Target, a cold shock protein from Pseudomonadota: MFFLFGANDVALGTVKWFNPTKGYGFIAPDDGGNDVFVHISAVEKAGYTSLVEGAKVSYELVMNRSGKQAAENLRLG

Starting nanobody: QVQLQESGGGLVQAGGSLRLSCAASGQTSSIDAMGWFRQAPGKEREFVALIIIDIGYAYYADSVQGRFTISRDNAETTVYLQMNSLKPEDTAVYYCAADTEFRSLSDGDWFYWGQGTQVTVSS

Here is the predicted structure of the unmutated complex.
């Protein structure tokens, strides 16, 4: 048995656009909230090389100390 | 080398509007994104809005969504922040920022900064 600590809420969304040359894009949350920034480092950590516009994705919304938000721990499908 | 100059700040009553401008000069073709941050007294500088210059994609902080609009001129060297329905909580020094390699919304990751322009919203 194990416990997960520090996990952020898992959210569902659709890739709005992603530019692999620039290394970032945005995800539209399924709940209709503000778009979520995603960096290519999070894409690569999940085992992908890019994101395709319109792809369904689950992600964790990670906030830093200044209130900036980014998608992490991505899973397509 | 990029230099940024803000203008358009001032005093306005709650519910009013202001339009800020930020003119970029120098090596402006290298700019990937331009945006606005603000700092109220005693608070950390916070993200307000950005525009991805080549595609015109605009993105806003939750606190200003629906009230503020960022735009750019046809030459892509000046960005504007139209601020409508202003609240006393919008009182801050507003900073224009630019980055040649945009990778985050964190103010620590943006490289070029203006001097700031004061916006004061009276109740």
């Amino acid at each position: 048995m194990f416990f997960l600590f520090g996990a952020n809420d898992v959210a569902l969304g659709t890739v709005k656009w992603f530019n692999p040359t620039k290394g970032y894009g945005f995800i539209a949350p399924d709940d209709g909230g503000n778009d979520v920034f995603v960096h290519i480092s999070a894409v690569e950590k999940a085992g992908y090389t890019s994101l395709v516009e319109g792809a369904k994705v689950s992600y964790e919304l990670v906030m830093n100390r200044s209130g900036k938000q980014a998608a992490e721990n991505l899973r397509l499908g | 080398q990029v230099q940024l100059q803000e203008s358009g700040g001032g005093l306005v009553q709650a519910g009013g509007s202001l339009r800020l401008s930020c003119a970029a000069s120098g090596q402006t073709s290298s700019i990937d994104a331009m945006g606005w941050f603000r700092q109220a007294p005693g608070k950390e500088r916070e993200f307000v809005a950005l525009i991805i210059i080549d595609i015109g994609y605009a993105y806003y902080a939750d606190s200003v969504q629906g009230r503020f609009t960022i735009s750019r001129d046809n030459a892509e060297t000046t960005v504007y922040l139209q601020m409508n329905s202003l609240k006393p909580e919008d009182t801050a020094v507003y900073y224009c920022a630019a980055d040649t390699e945009f990778r985050s919304l964190s103010d620590g990751d943006w490289f070029y900064w203006g001097q700031g322009t004061q916006v004061t919203v009276s109740s």

The site lay on the target's strand residues K16, W17, Y24, F26, F37 and H39, and its loop residues K22, N34, D35, N64, R65, S66, K68 and Q69: an aromatic patch with a polar rim. Numbering is sequential along each chain, not an antibody scheme. Binding was never measured; all structures and outcomes here were computed. Every mutation was in the nanobody, and each mutant was compared with the parent sequence, the best design up to that point.

## Mutant 1: F102→V, L105→W

In CDR3, F102 lay against target Y24 and F37, and L105 against target K68. The pair was predicted to be harmful, and no reliable binding pose emerged. Valine may have been too short, or tryptophan too bulky.

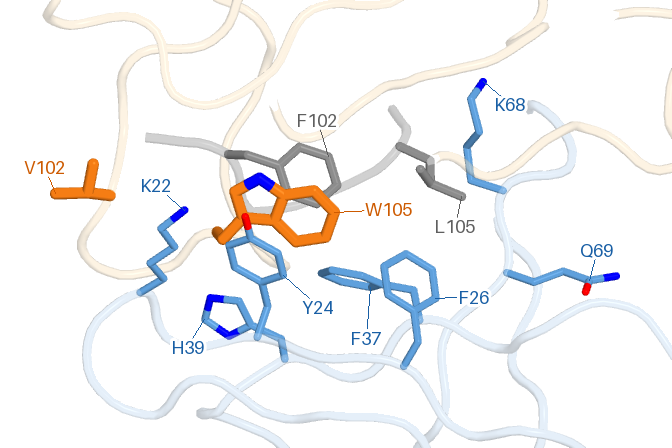
F102→V and L105→W overlaid on the parent's pose near target Y24, F37 and K68, with old side chains gray, new ones orange and target residues blue. Only one of the repeated predictions is pictured each time, with dashes for its possible hydrogen bonds; the text goes by what most predictions agree on, which may be fewer bonds.

## Mutant 2: D32→Y, F102→I

D32, in CDR1, formed a salt bridge with target K22 and a hydrogen bond to Y24, while F102 covered Y24 and F37. A large predicted loss followed, with no convincing complex. Tyrosine gave up the charge that paired with K22, though isoleucine may also have fitted poorly.

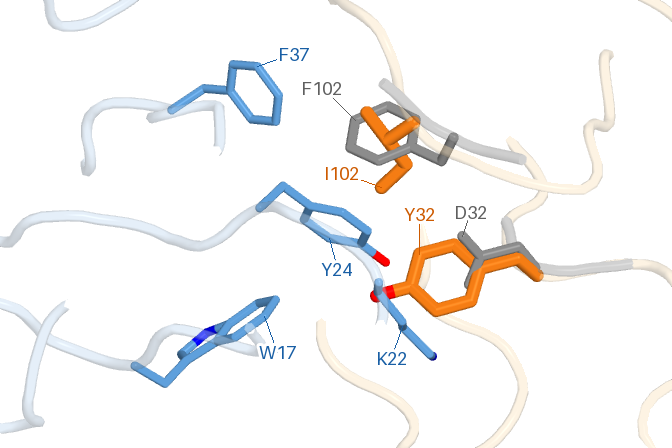
D32→Y and F102→I overlaid on the parent's pose near target K22, Y24 and F37.

## Mutant 3: R103→Q, F111→K

R103 rested on target H39; F111, also in CDR3, had no consistent target contact. This was a predicted gain, and the mutant became the parent sequence.

Q103 hydrogen-bonded to the backbone of target K22, while K111 made no lasting contact. Nanobody L105 gained target F37, and nanobody Y59 traded packing on N34 for a hydrogen bond to K68. D32 lost its bond to Y24. The interface seemed to have resettled, but neither mutation could be credited alone.

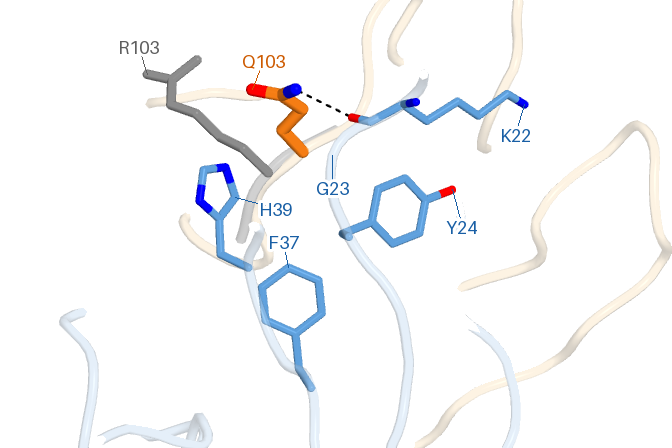
R103→Q beside target K22, Y24 and H39.

## Mutant 4: S104→G, L105→S

S104 only grazed target F37. L105 packed against F37 and K68, with a backbone hydrogen bond to S66. The change was predicted to be very harmful and left the pose uncertain. Serine removed a hydrophobic contact, and glycine may have loosened the loop.

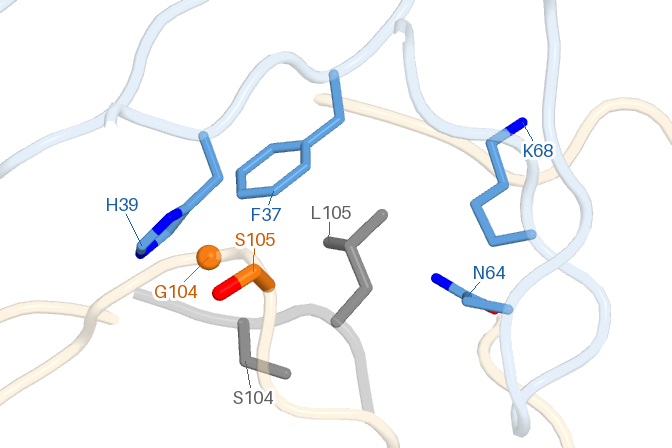
S104→G and L105→S overlaid on the parent's pose near target F37 and K68.

## Mutant 5: D32→E, L105→Y

In this parent, D32 just brushed target K22, and L105 sat against F37 and K68. The predicted loss was large, with no dependable pose. Glutamate kept the charge but lengthened its reach, while tyrosine added a ring and a hydroxyl; either could have been a misfit.

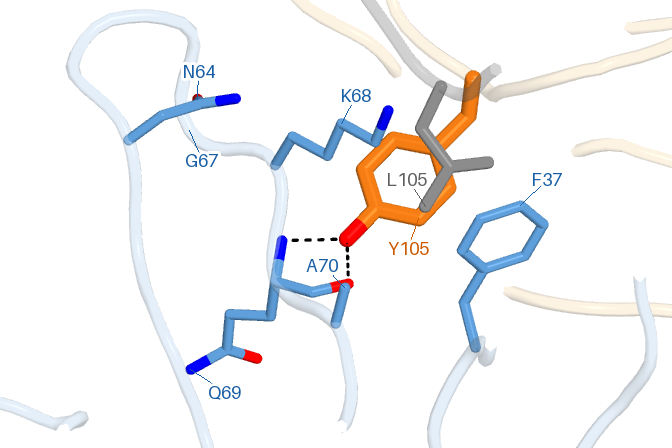
L105→Y near target F37, N64 and K68.

## Mutant 6: S104→V, S106→Q

Both serines touched the target lightly, S104 at F37 and S106 at R65 and S66. Replacing them was predicted to be very harmful, and the complex could not be placed reliably. Such faint contacts did not explain the result, though loop shape may have mattered.

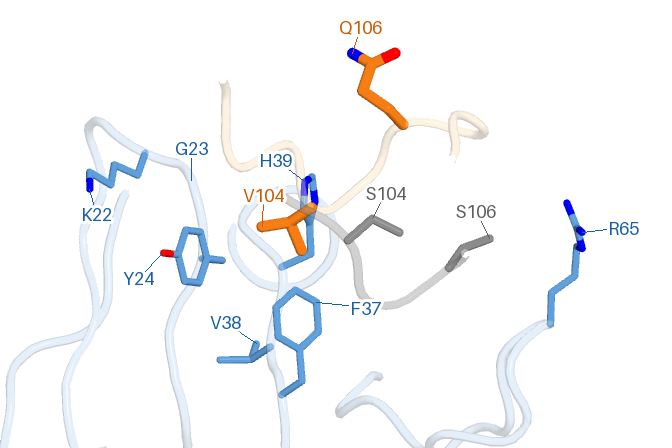
S104→V and S106→Q overlaid on the parent's pose near target F37, H39 and R65.

## Mutant 7: F102→L, S106→D

F102 packed against target Y24 and F37, and S106 skimmed R65 and S66. Together the mutations were predicted to be helpful, giving a new parent sequence.

L102 kept both aromatic partners, so a ring was not required there. D106 lightly touched target N64, R65 and S66, where its negative charge plausibly suited the arginine. Elsewhere, nanobody D32 packed on target Y24 and regained its hydrogen bond, I52 reached target W17, and Q103 lost its bond to K22. The credit could not be divided.

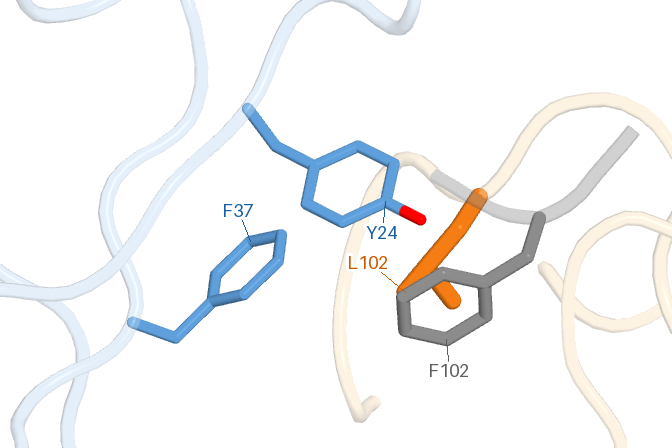
F102→L beside target Y24 and F37.

## Mutant 8: S29→R, L105→S

S29, in CDR1, had no regular target contact, whereas L105 lay on target F37 and K68. The result was a large predicted loss without a trustworthy pose. Serine at 105 had now fared badly with two different partners, suggesting that the position needed hydrophobic bulk.

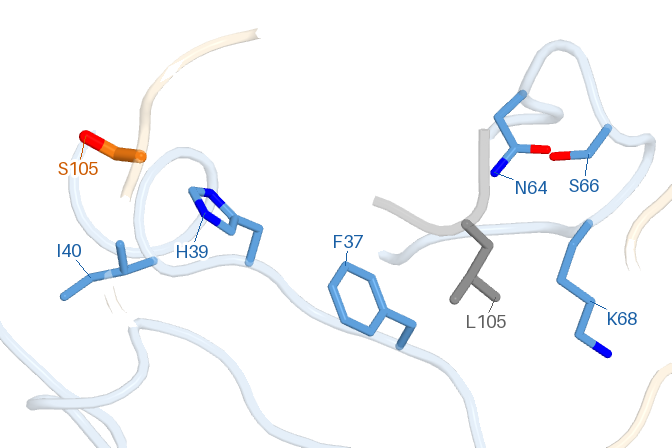
L105→S overlaid on the parent's pose near target F37 and K68.

## Mutant 9: S104→N, L105→F

S104 was at the edge of target F37, and L105 packed against F37 and K68. The pair was predicted to be harmless but no improvement, so the parent sequence stayed. F105 kept leucine's partners, and N104 grazed F37 and N64. Phenylalanine apparently supplied the same kind of nonpolar surface as leucine.

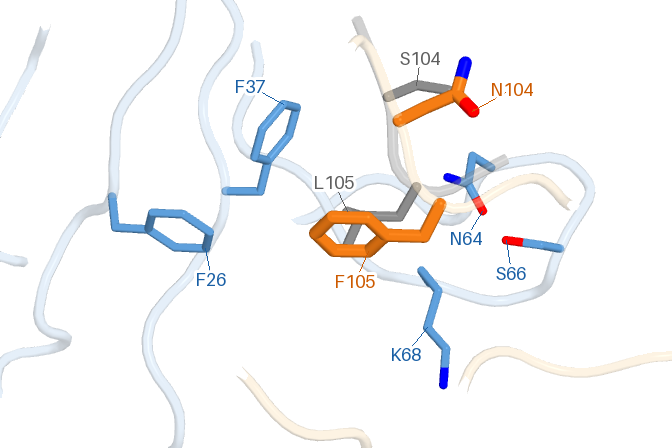
S104→N and L105→F near target F37, N64 and K68.

## Mutant 10: D32→V, Y57→V

D32 paired with target K22 and both packed on and hydrogen-bonded to Y24. Y57, in CDR2, lay against target K16, W17 and F26 and hydrogen-bonded to D35. This mutant was predicted to be very harmful, and no clear pose formed. Valine could reproduce neither the charge nor the ring and hydroxyl, so both mutations were suspects.

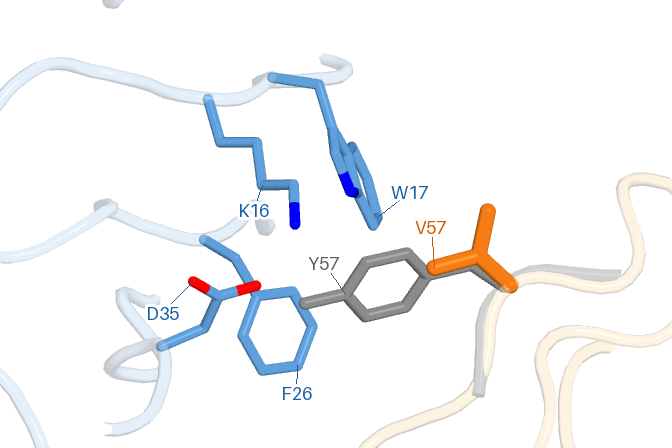
Y57→V overlaid on the parent's pose near target K16, W17, F26 and D35.

## Mutant 11: D32→W, Q103→T

D32 engaged target K22 and Y24, while Q103 had only marginal contact with F37 and H39. A large loss was predicted, and the binding mode became uncertain. Tryptophan, bulky and unable to form the salt bridge, seemed the likelier cause, although it was not tested alone.

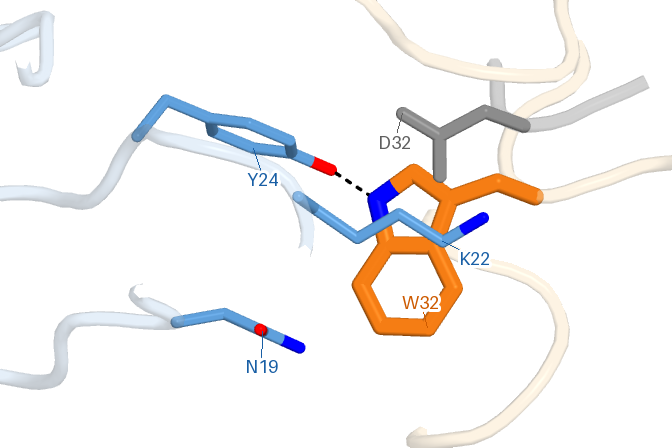
D32→W near target N19, K22 and Y24.

## Mutant 12: Y57→N, L102→V

Y57 spanned target K16, W17, F26 and D35, and L102 rested on Y24 and F37. The substitutions were predicted to be very harmful, leaving no credible pose. Both shortened side chains over the aromatic patch, probably leaving it poorly covered.

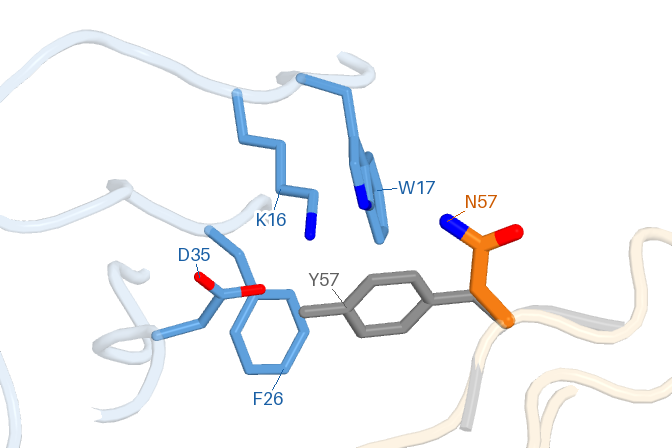
Y57→N overlaid on the parent's pose near target W17, F26 and D35.

## Mutant 13: L102→V, Q103→R

L102 contacted target Y24 and F37, and Q103 brushed F37 and H39. This was a predicted loss, though the pose held. V102 and R103 kept the same partners, so the contacts offered no clear explanation. Every mutant with valine or isoleucine at 102 had lost ground, hinting that branching next to the backbone suited this spot poorly.

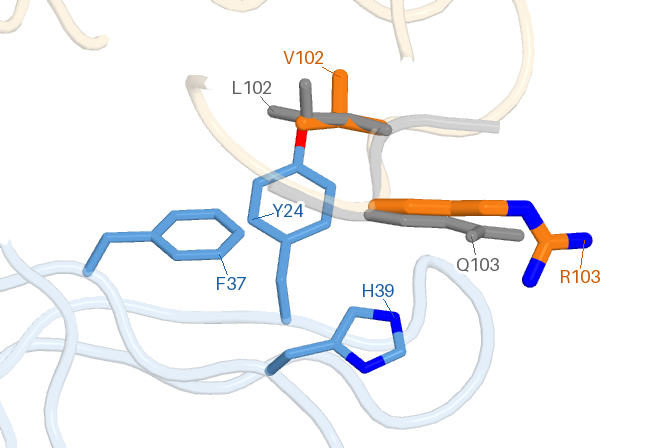
L102→V and Q103→R beside target Y24, F37 and H39.

## Mutant 14: I52→F, L105→D

I52, in CDR2, packed against target W17 and Y24, and L105 against F37 and K68. The predicted loss was large, and no reliable complex appeared. Aspartate put a charge against F37, which nearby K68 may not have offset, and phenylalanine may have crowded position 52.

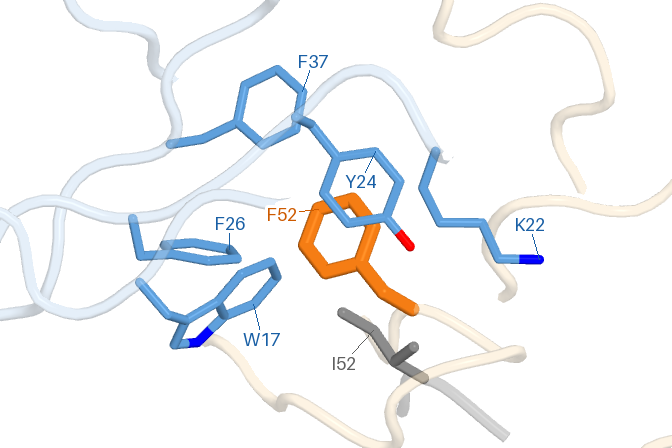
I52→F near target W17, Y24 and F26.

## Mutant 15: Q103→R, L105→F

Q103 lightly touched target F37 and H39, while L105 lay against F37 and K68. The combination was predicted to be helpful and became the parent sequence.

R103 settled against target H39, and F105 reached F26 as well as F37 and K68. Wider coverage of the aromatic patch was a plausible reason. Neither mutation had brought a gain with its earlier partner, so the benefit seemed to depend on the neighboring residues.

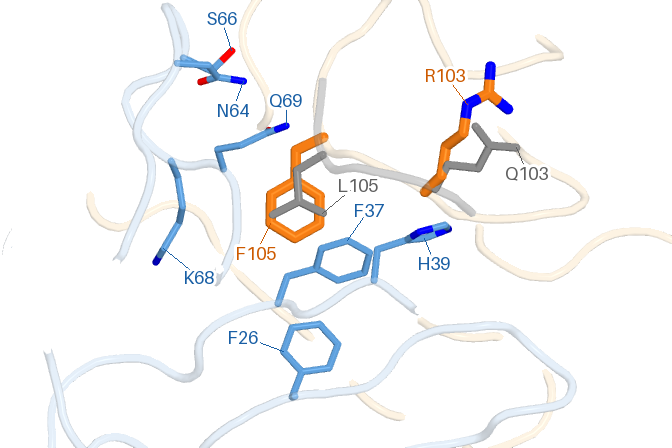
Q103→R and L105→F beside target F26, F37, H39 and K68.

## Mutant 16: I52→L, Y57→R

I52 touched target W17 and Y24; Y57 packed on W17 and F26 and hydrogen-bonded to D35. The pair was predicted to be very harmful, with the pose unresolved. Arginine could in principle pair with D35, but probably could not replace the ring. The share due to leucine remained unknown.

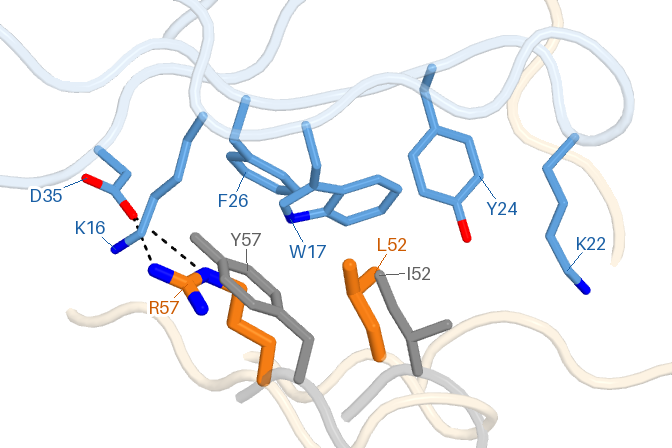
I52→L and Y57→R overlaid on the parent's pose near target W17, Y24, F26 and D35.

## Mutant 17: I55→L, Y59→I

In CDR2, I55 rested on target W17. Y59 packed against target F26, N34, D35 and K68, hydrogen-bonding to K68 and the D35 backbone. The outcome was a predicted loss. L55 still met W17, but I59 kept only F26, and nanobody Y60 lost its backbone hydrogen bond to target N34. Losing the tyrosine's reach and hydroxyl was the likelier cause.

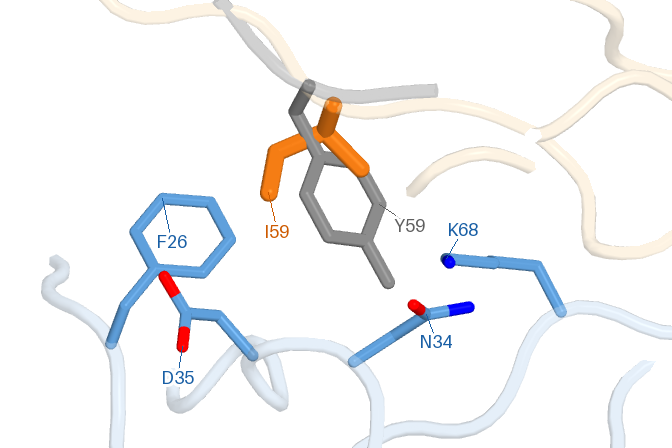
Y59→I beside target F26, N34, D35 and K68.

## What the predictions favored

The best design was mutant 15, a large predicted gain over the start with a confidently modelled interface. It carried F102→L, L105→F, S106→D and F111→K, with position 103 back to arginine.

Final sequence: QVQLQESGGGLVQAGGSLRLSCAASGQTSSIDAMGWFRQAPGKEREFVALIIIDIGYAYYADSVQGRFTISRDNAETTVYLQMNSLKPEDTAVYYCAADTELRSFDDGDWKYWGQGTQVTVSS

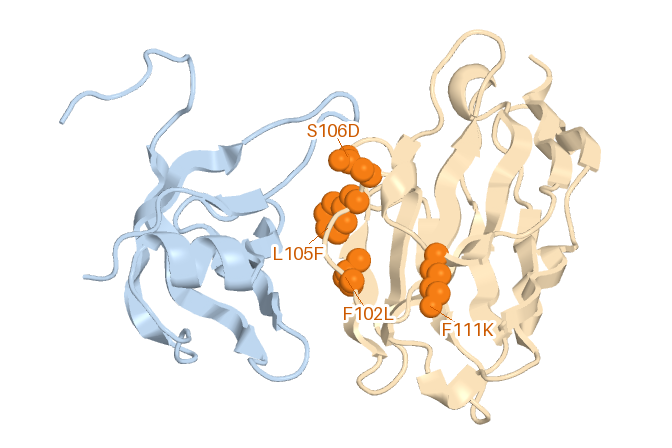
The final complex, with the target pale blue, the nanobody pale orange and side chains that differ from the start as orange spheres.

Because mutations came in pairs, the preferences at single positions were inferences. The predictions favored hydrophobic cover for the target's aromatic patch: nanobody I52 and I55 at W17, leucine or phenylalanine at 102 over Y24 and F37, and phenylalanine or leucine at 105 over F37 and K68. Tyrosines at 57 and 59 combined packing on F26 with hydrogen bonds to D35, and R103 lay against H39.

At the rim, the predictions favored complementary polar groups. Nanobody D32 and D54 paired with target K22, and D107 with R65. D106 hydrogen-bonded to target N64, and framework residues Y60 and D62 to N34.

The changes to avoid, on these predictions, were replacing D32, Y57 or Y59, putting valine or isoleucine at 102, and putting serine, aspartate, tyrosine or tryptophan at 105.